Our target is the helix-turn-helix domain, of the TFE/IIEalpha type, of transcription factor E from Methanococcus aeolicus. The site we are looking at spans helices, strands and nearby loops, and it mixes aromatic side chains with charged ones.

Here is the target sequence: NNPIIQQVLLEILGDDINGFNVLEALTELTEVTDDEISRQLDLKLNTVRKLLYKLYDARLVDYNREKDEETNWYSYTWRATFTKLP

And here is the starting binder, a nanobody: EVQLVESGGGLVQPGGSLRLSCAASGFTFSEYDMSWVRQAPGKGLEWVATISWESYIRDYVDSVQGRFTISRDNAKKSLYLQMNSLRAEDTAVYYCARIEIDGNIYLVDLAKRGQGTLVTVSS

Residues are numbered sequentially along each chain, not by an antibody scheme. Every structure and binding effect we discuss is computed, not measured. The starting nanobody has no reliable docked position, and we compare each variant with the best design so far, which we call the parent.

## Variant 1: position 53

We begin in CDR2, with W to D at position 53. The variant ranks higher and becomes the parent. We now have a pose to inspect, in which the new aspartate forms a salt bridge with target K50. Tryptophan cannot pair charges this way, which probably explains the gain.

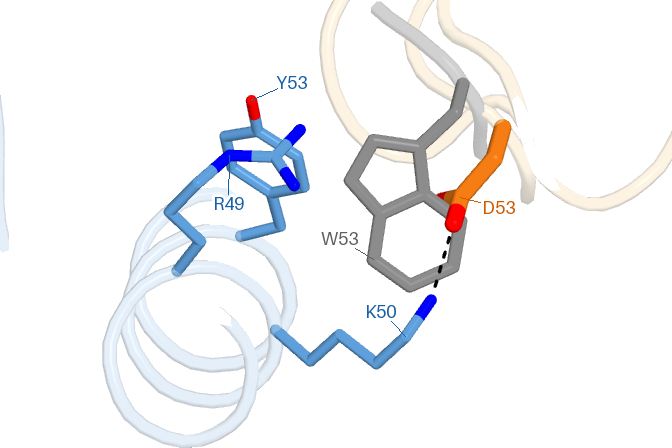
W to D at position 53, with the old side chain in gray, the new one in orange, and target R49, K50 and Y53 in blue. Each close-up shows one of several predicted models, with close polar atoms joined by dashes; the text counts only contacts that most of the models share.

## Variant 2: position 59

Further along CDR2 comes D to K at position 59, and predicted affinity falls sharply. The parent's aspartate lies against target Y63 and R65, forming a salt bridge with R65 and a hydrogen bond to Y76. The lysine variant cannot be placed reliably, plausibly because two positive charges would now face each other.

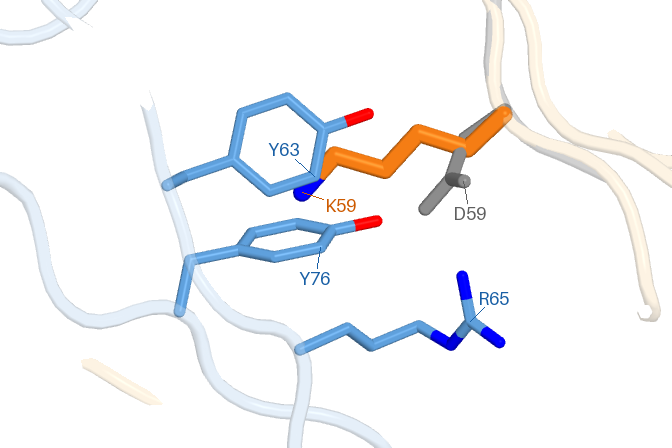
D to K at position 59, laid onto the parent's pose beside target Y63, R65 and Y76.

## Variant 3: position 57

What about I to R at position 57, also in CDR2? It ranks far lower. Isoleucine nestles among target Y53, Y56 and Y63, while arginine leaves the docking uncertain. This aromatic patch seems to prefer a nonpolar partner to a long, charged one.

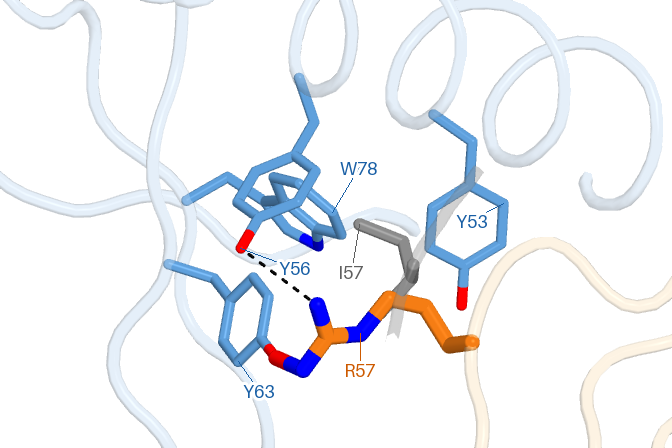
I to R at position 57, with target Y53, Y56, Y63 and W78.

## Variant 4: position 53

Next, D to T at position 53 is predicted to weaken binding. Threonine is small and polar, but it cannot replace the salt bridge to target K50, and no dependable pose emerges. Aspartate's advantage over tryptophan therefore looks like more than a matter of size.

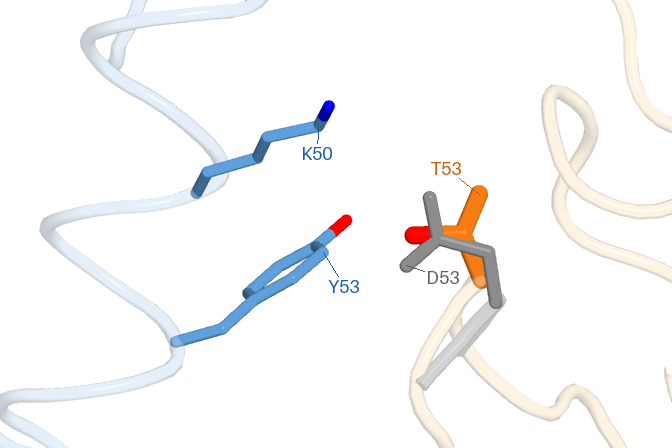
D to T at position 53, with target K50 and Y53.

## Variant 5: position 52

Next door, S to D at position 52 leaves the ranking about the same. Either side chain rests against target Y53, and the added charge finds no salt bridge. Elsewhere, binder Y106 loses its hydrogen bond to target D34 at no evident net cost. We keep serine.

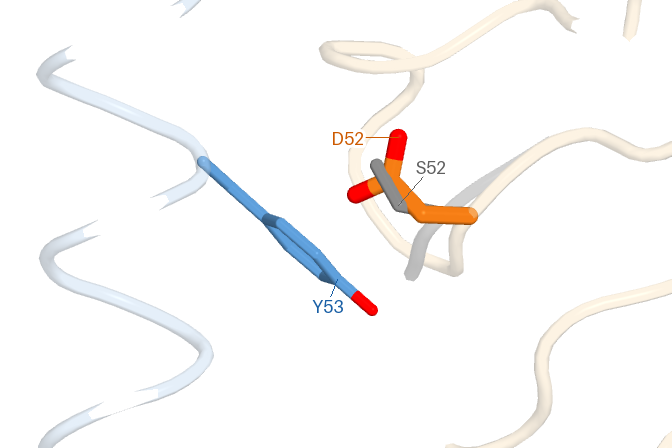
S to D at position 52, beside target Y53.

## Variant 6: position 33

Over in CDR1, D to S at position 33 ranks lower. The aspartate forms a salt bridge with target R49 and a hydrogen bond to Y53. With serine the pose becomes uncertain, presumably because it lacks the charge and reach for those contacts.

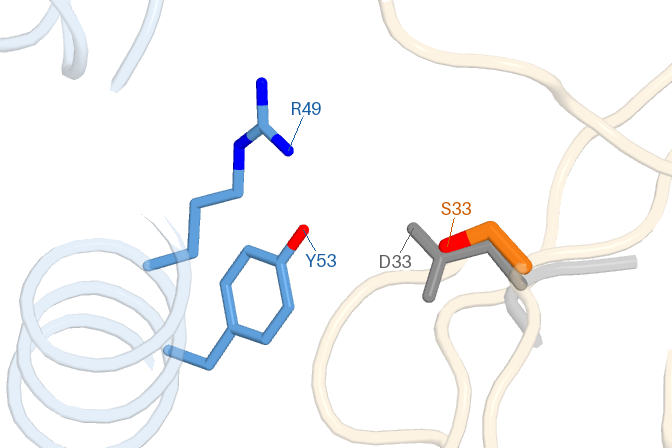
D to S at position 33, with target R49 and Y53.

## Variant 7: position 104

In CDR3, N to G at position 104 hardly moves predicted affinity. Asparagine leans on target T33, whereas glycine only grazes D34, D35 and the strand from Y74 to Y76. The T33 contact appears dispensable, and the parent stays as it is.

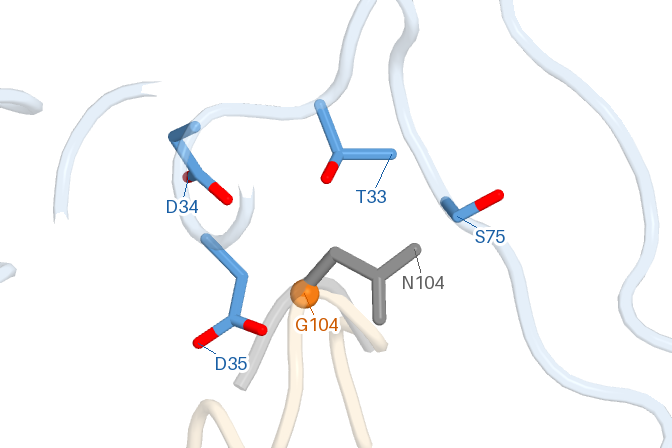
N to G at position 104, with target T33, D34, D35 and S75.

## Variant 8: position 59

Back in CDR2, D to I at position 59 ranks far lower. Isoleucine can supply neither the salt bridge to target R65 nor the hydrogen bond to Y76, and the variant has no trustworthy pose. Since a neutral residue also does badly, repulsion is probably only part of lysine's problem here.

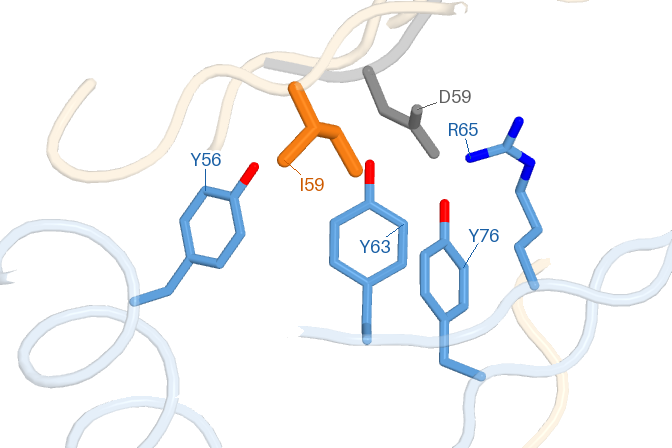
D to I at position 59, with target Y56, Y63, R65 and Y76.

## Variant 9: position 106

Now take Y to F at position 106, in CDR3. Predicted affinity rises, and we carry the substitution forward. Tyrosine hydrogen-bonds to target D34 and R49, pairs backbone to backbone with Y74, and touches Y76. Without the hydroxyl, the pose shifts, and phenylalanine lies against target R65 and the strand from W73 to Y76.

Other contacts change too. Binder D33 and D59 gain packing against target Y53 and Y76, respectively, and the backbone of binder Y60 hydrogen-bonds to target R65. Binder I101, N104 and I105 lose their respective packing against target R49, T33 and W73. The benefit may come from this whole rearrangement.

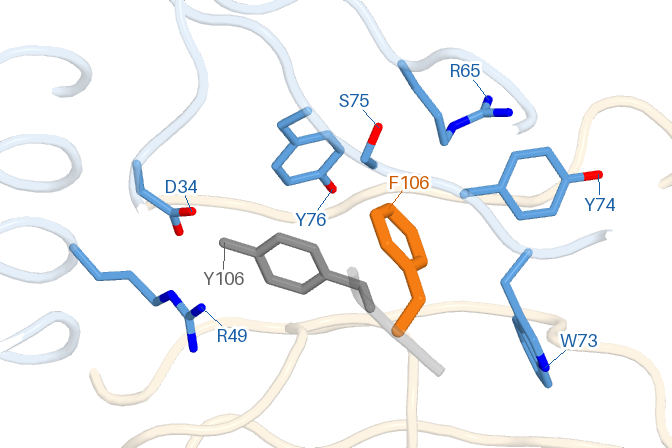
Y to F at position 106, with target D34, R49, R65 and W73 through Y76.

## Variant 10: position 101

With I to S at position 101, also in CDR3, the variant ranks level with the parent. Both residues touch target N46, and binder N104 picks up a hydrogen bond to the backbone of target Y74. Isoleucine stays, though its bulk seems unnecessary.

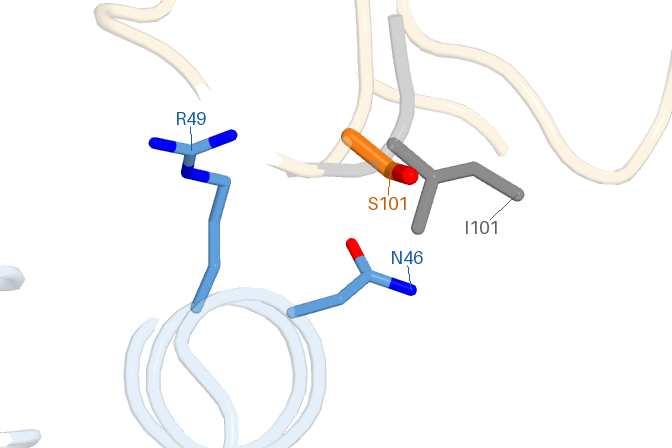
I to S at position 101, with target N46 and R49.

## Variant 11: position 58

In CDR2, R to F at position 58 is predicted to weaken binding greatly. The arginine only brushes target Y63, yet replacing it leaves no reliable pose. The interface contacts do not explain this result.

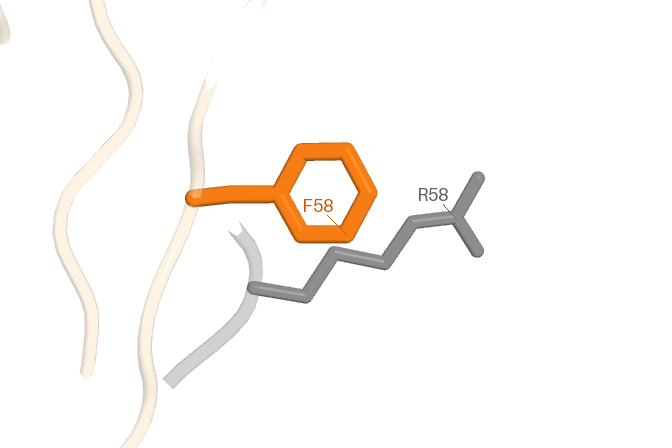
R to F at position 58, with no target residue near enough to draw.

## Variant 12: position 106

For F to M at position 106, predicted affinity is essentially unchanged. Methionine keeps the packing against target Y74 and Y76 but gives up the rest, while binder V37 replaces L107 against target W73. A flexible nonpolar side chain can apparently stand in for the ring. The parent retains phenylalanine.

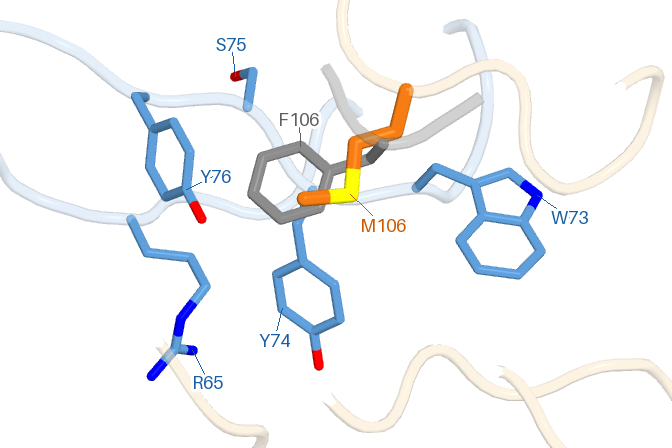
F to M at position 106, with target R65 and W73 through Y76.

## Variant 13: position 59

With D to V at position 59, predicted affinity falls steeply. Aspartate packs against target R65 and Y76, with its salt bridge and hydrogen bond, whereas the valine variant cannot be docked with confidence. Valine is close in size, so the carboxylate is probably what matters.

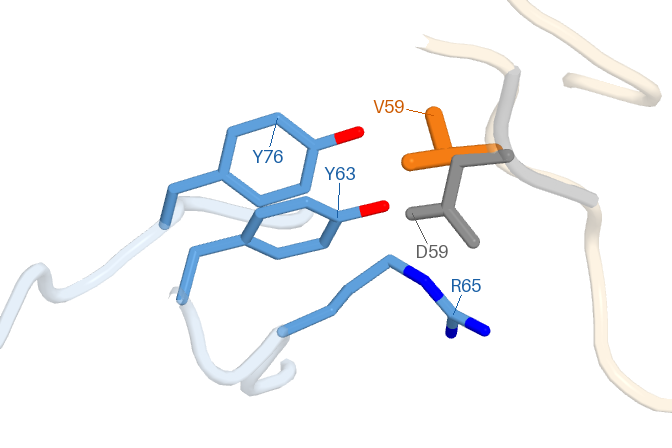
D to V at position 59, laid onto the parent's pose beside target Y63, R65 and Y76.

## Variant 14: position 33

Returning to CDR1, we find that D to F at position 33 ranks far lower. In this parent, aspartate touches target Y53 and hydrogen-bonds to it. Phenylalanine leaves the pose unresolved; its ring cannot make that bond and may also crowd the interface.

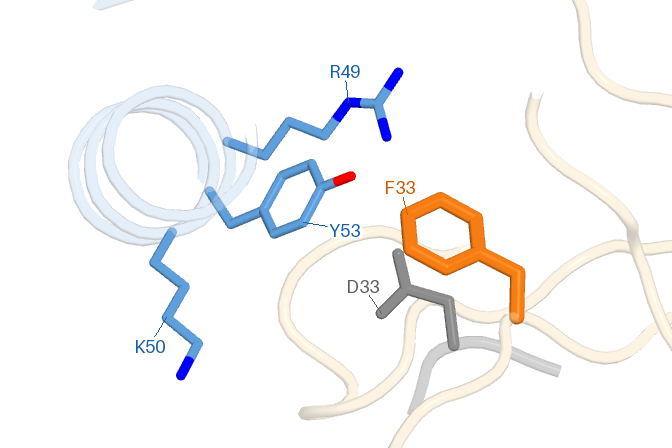
D to F at position 33, with target R49, K50 and Y53.

## Variant 15: position 101

How about I to K at position 101? The ranking holds steady, so the parent stands. Lysine still touches target N46, its backbone hydrogen-bonds to target R49, and binder N104 bonds to the backbone of target Y74. Extra hydrogen bonds, then, need not raise predicted affinity.

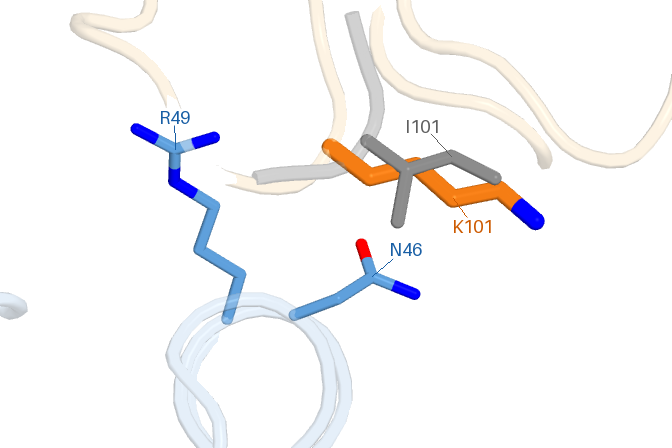
I to K at position 101, with target N46 and R49.

## Variant 16: position 57

In CDR2, I to F at position 57 is predicted to strengthen binding, giving us a new parent. Phenylalanine keeps isoleucine's contacts with target Y53, Y56 and Y63 and also reaches Y76 and W78. Binder D59 gains a hydrogen bond to target Y63. The ring likely fills the aromatic patch more completely, without bringing in arginine's charge.

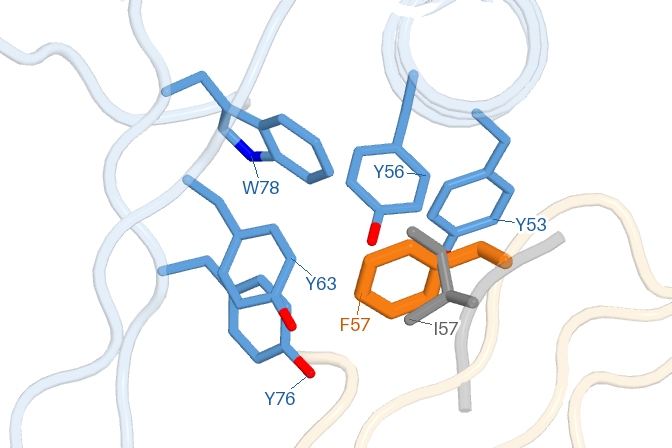
I to F at position 57, with target Y53, Y56, Y63, Y76 and W78.

## Variant 17: position 107

In CDR3, L to Y at position 107 ranks higher, and we keep it. Both side chains sit against target W73, but tyrosine's flat ring may suit the tryptophan better. Binder F106 also gains packing against target R49, which could contribute.

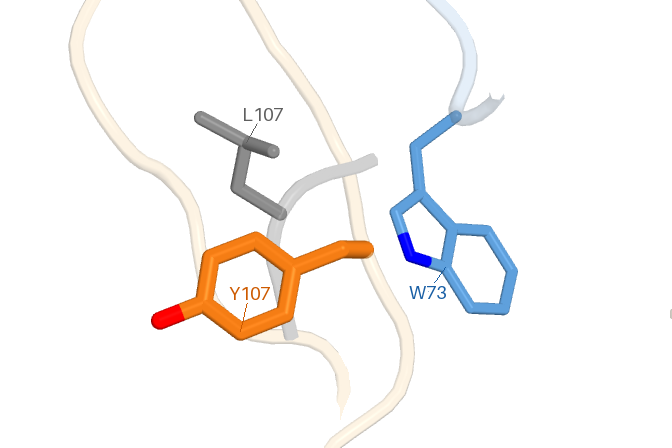
L to Y at position 107, beside target W73.

## What this target wants

The best design combines W to D at position 53, I to F at position 57, Y to F at position 106 and L to Y at position 107. It ranks far higher than the start, and its interface is predicted with moderate confidence.

Here is its sequence: EVQLVESGGGLVQPGGSLRLSCAASGFTFSEYDMSWVRQAPGKGLEWVATISDESYFRDYVDSVQGRFTISRDNAKKSLYLQMNSLRAEDTAVYYCARIEIDGNIFYVDLAKRGQGTLVTVSS

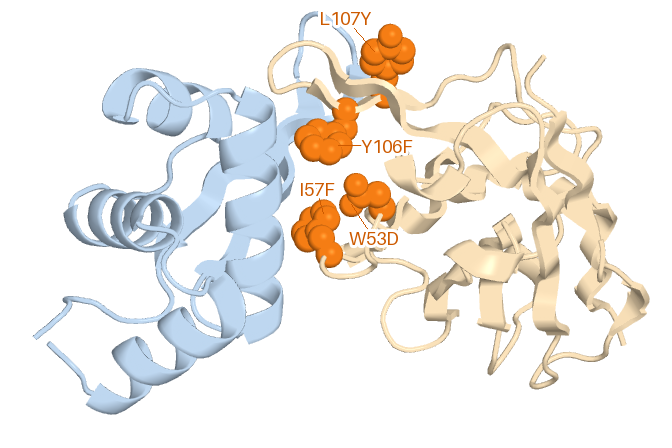
The final complex, with the target in pale blue, the binder in pale orange, and side chains that differ from the start as orange spheres.

The predictions favor aspartates at three binder positions: 53 opposite target K50, 33 beside target Y53, and 59 against target R65, Y63 and Y76. In the final model, the binder's framework residues W47, Y60 and D62 also engage target R65.

They also favor rings against the target's aromatic surfaces: phenylalanine at 57 in the tyrosine-rich patch, and tyrosine at 107 against target W73. At binder position 106 they prefer a nonpolar side chain, with methionine about as good as phenylalanine. Positions 52, 101 and 104 tolerate the substitutions tried.

What the predictions tell us to avoid is giving up any of those three aspartates, putting arginine into the aromatic patch, or assuming that a residue with little contact, like binder R58, is free to change.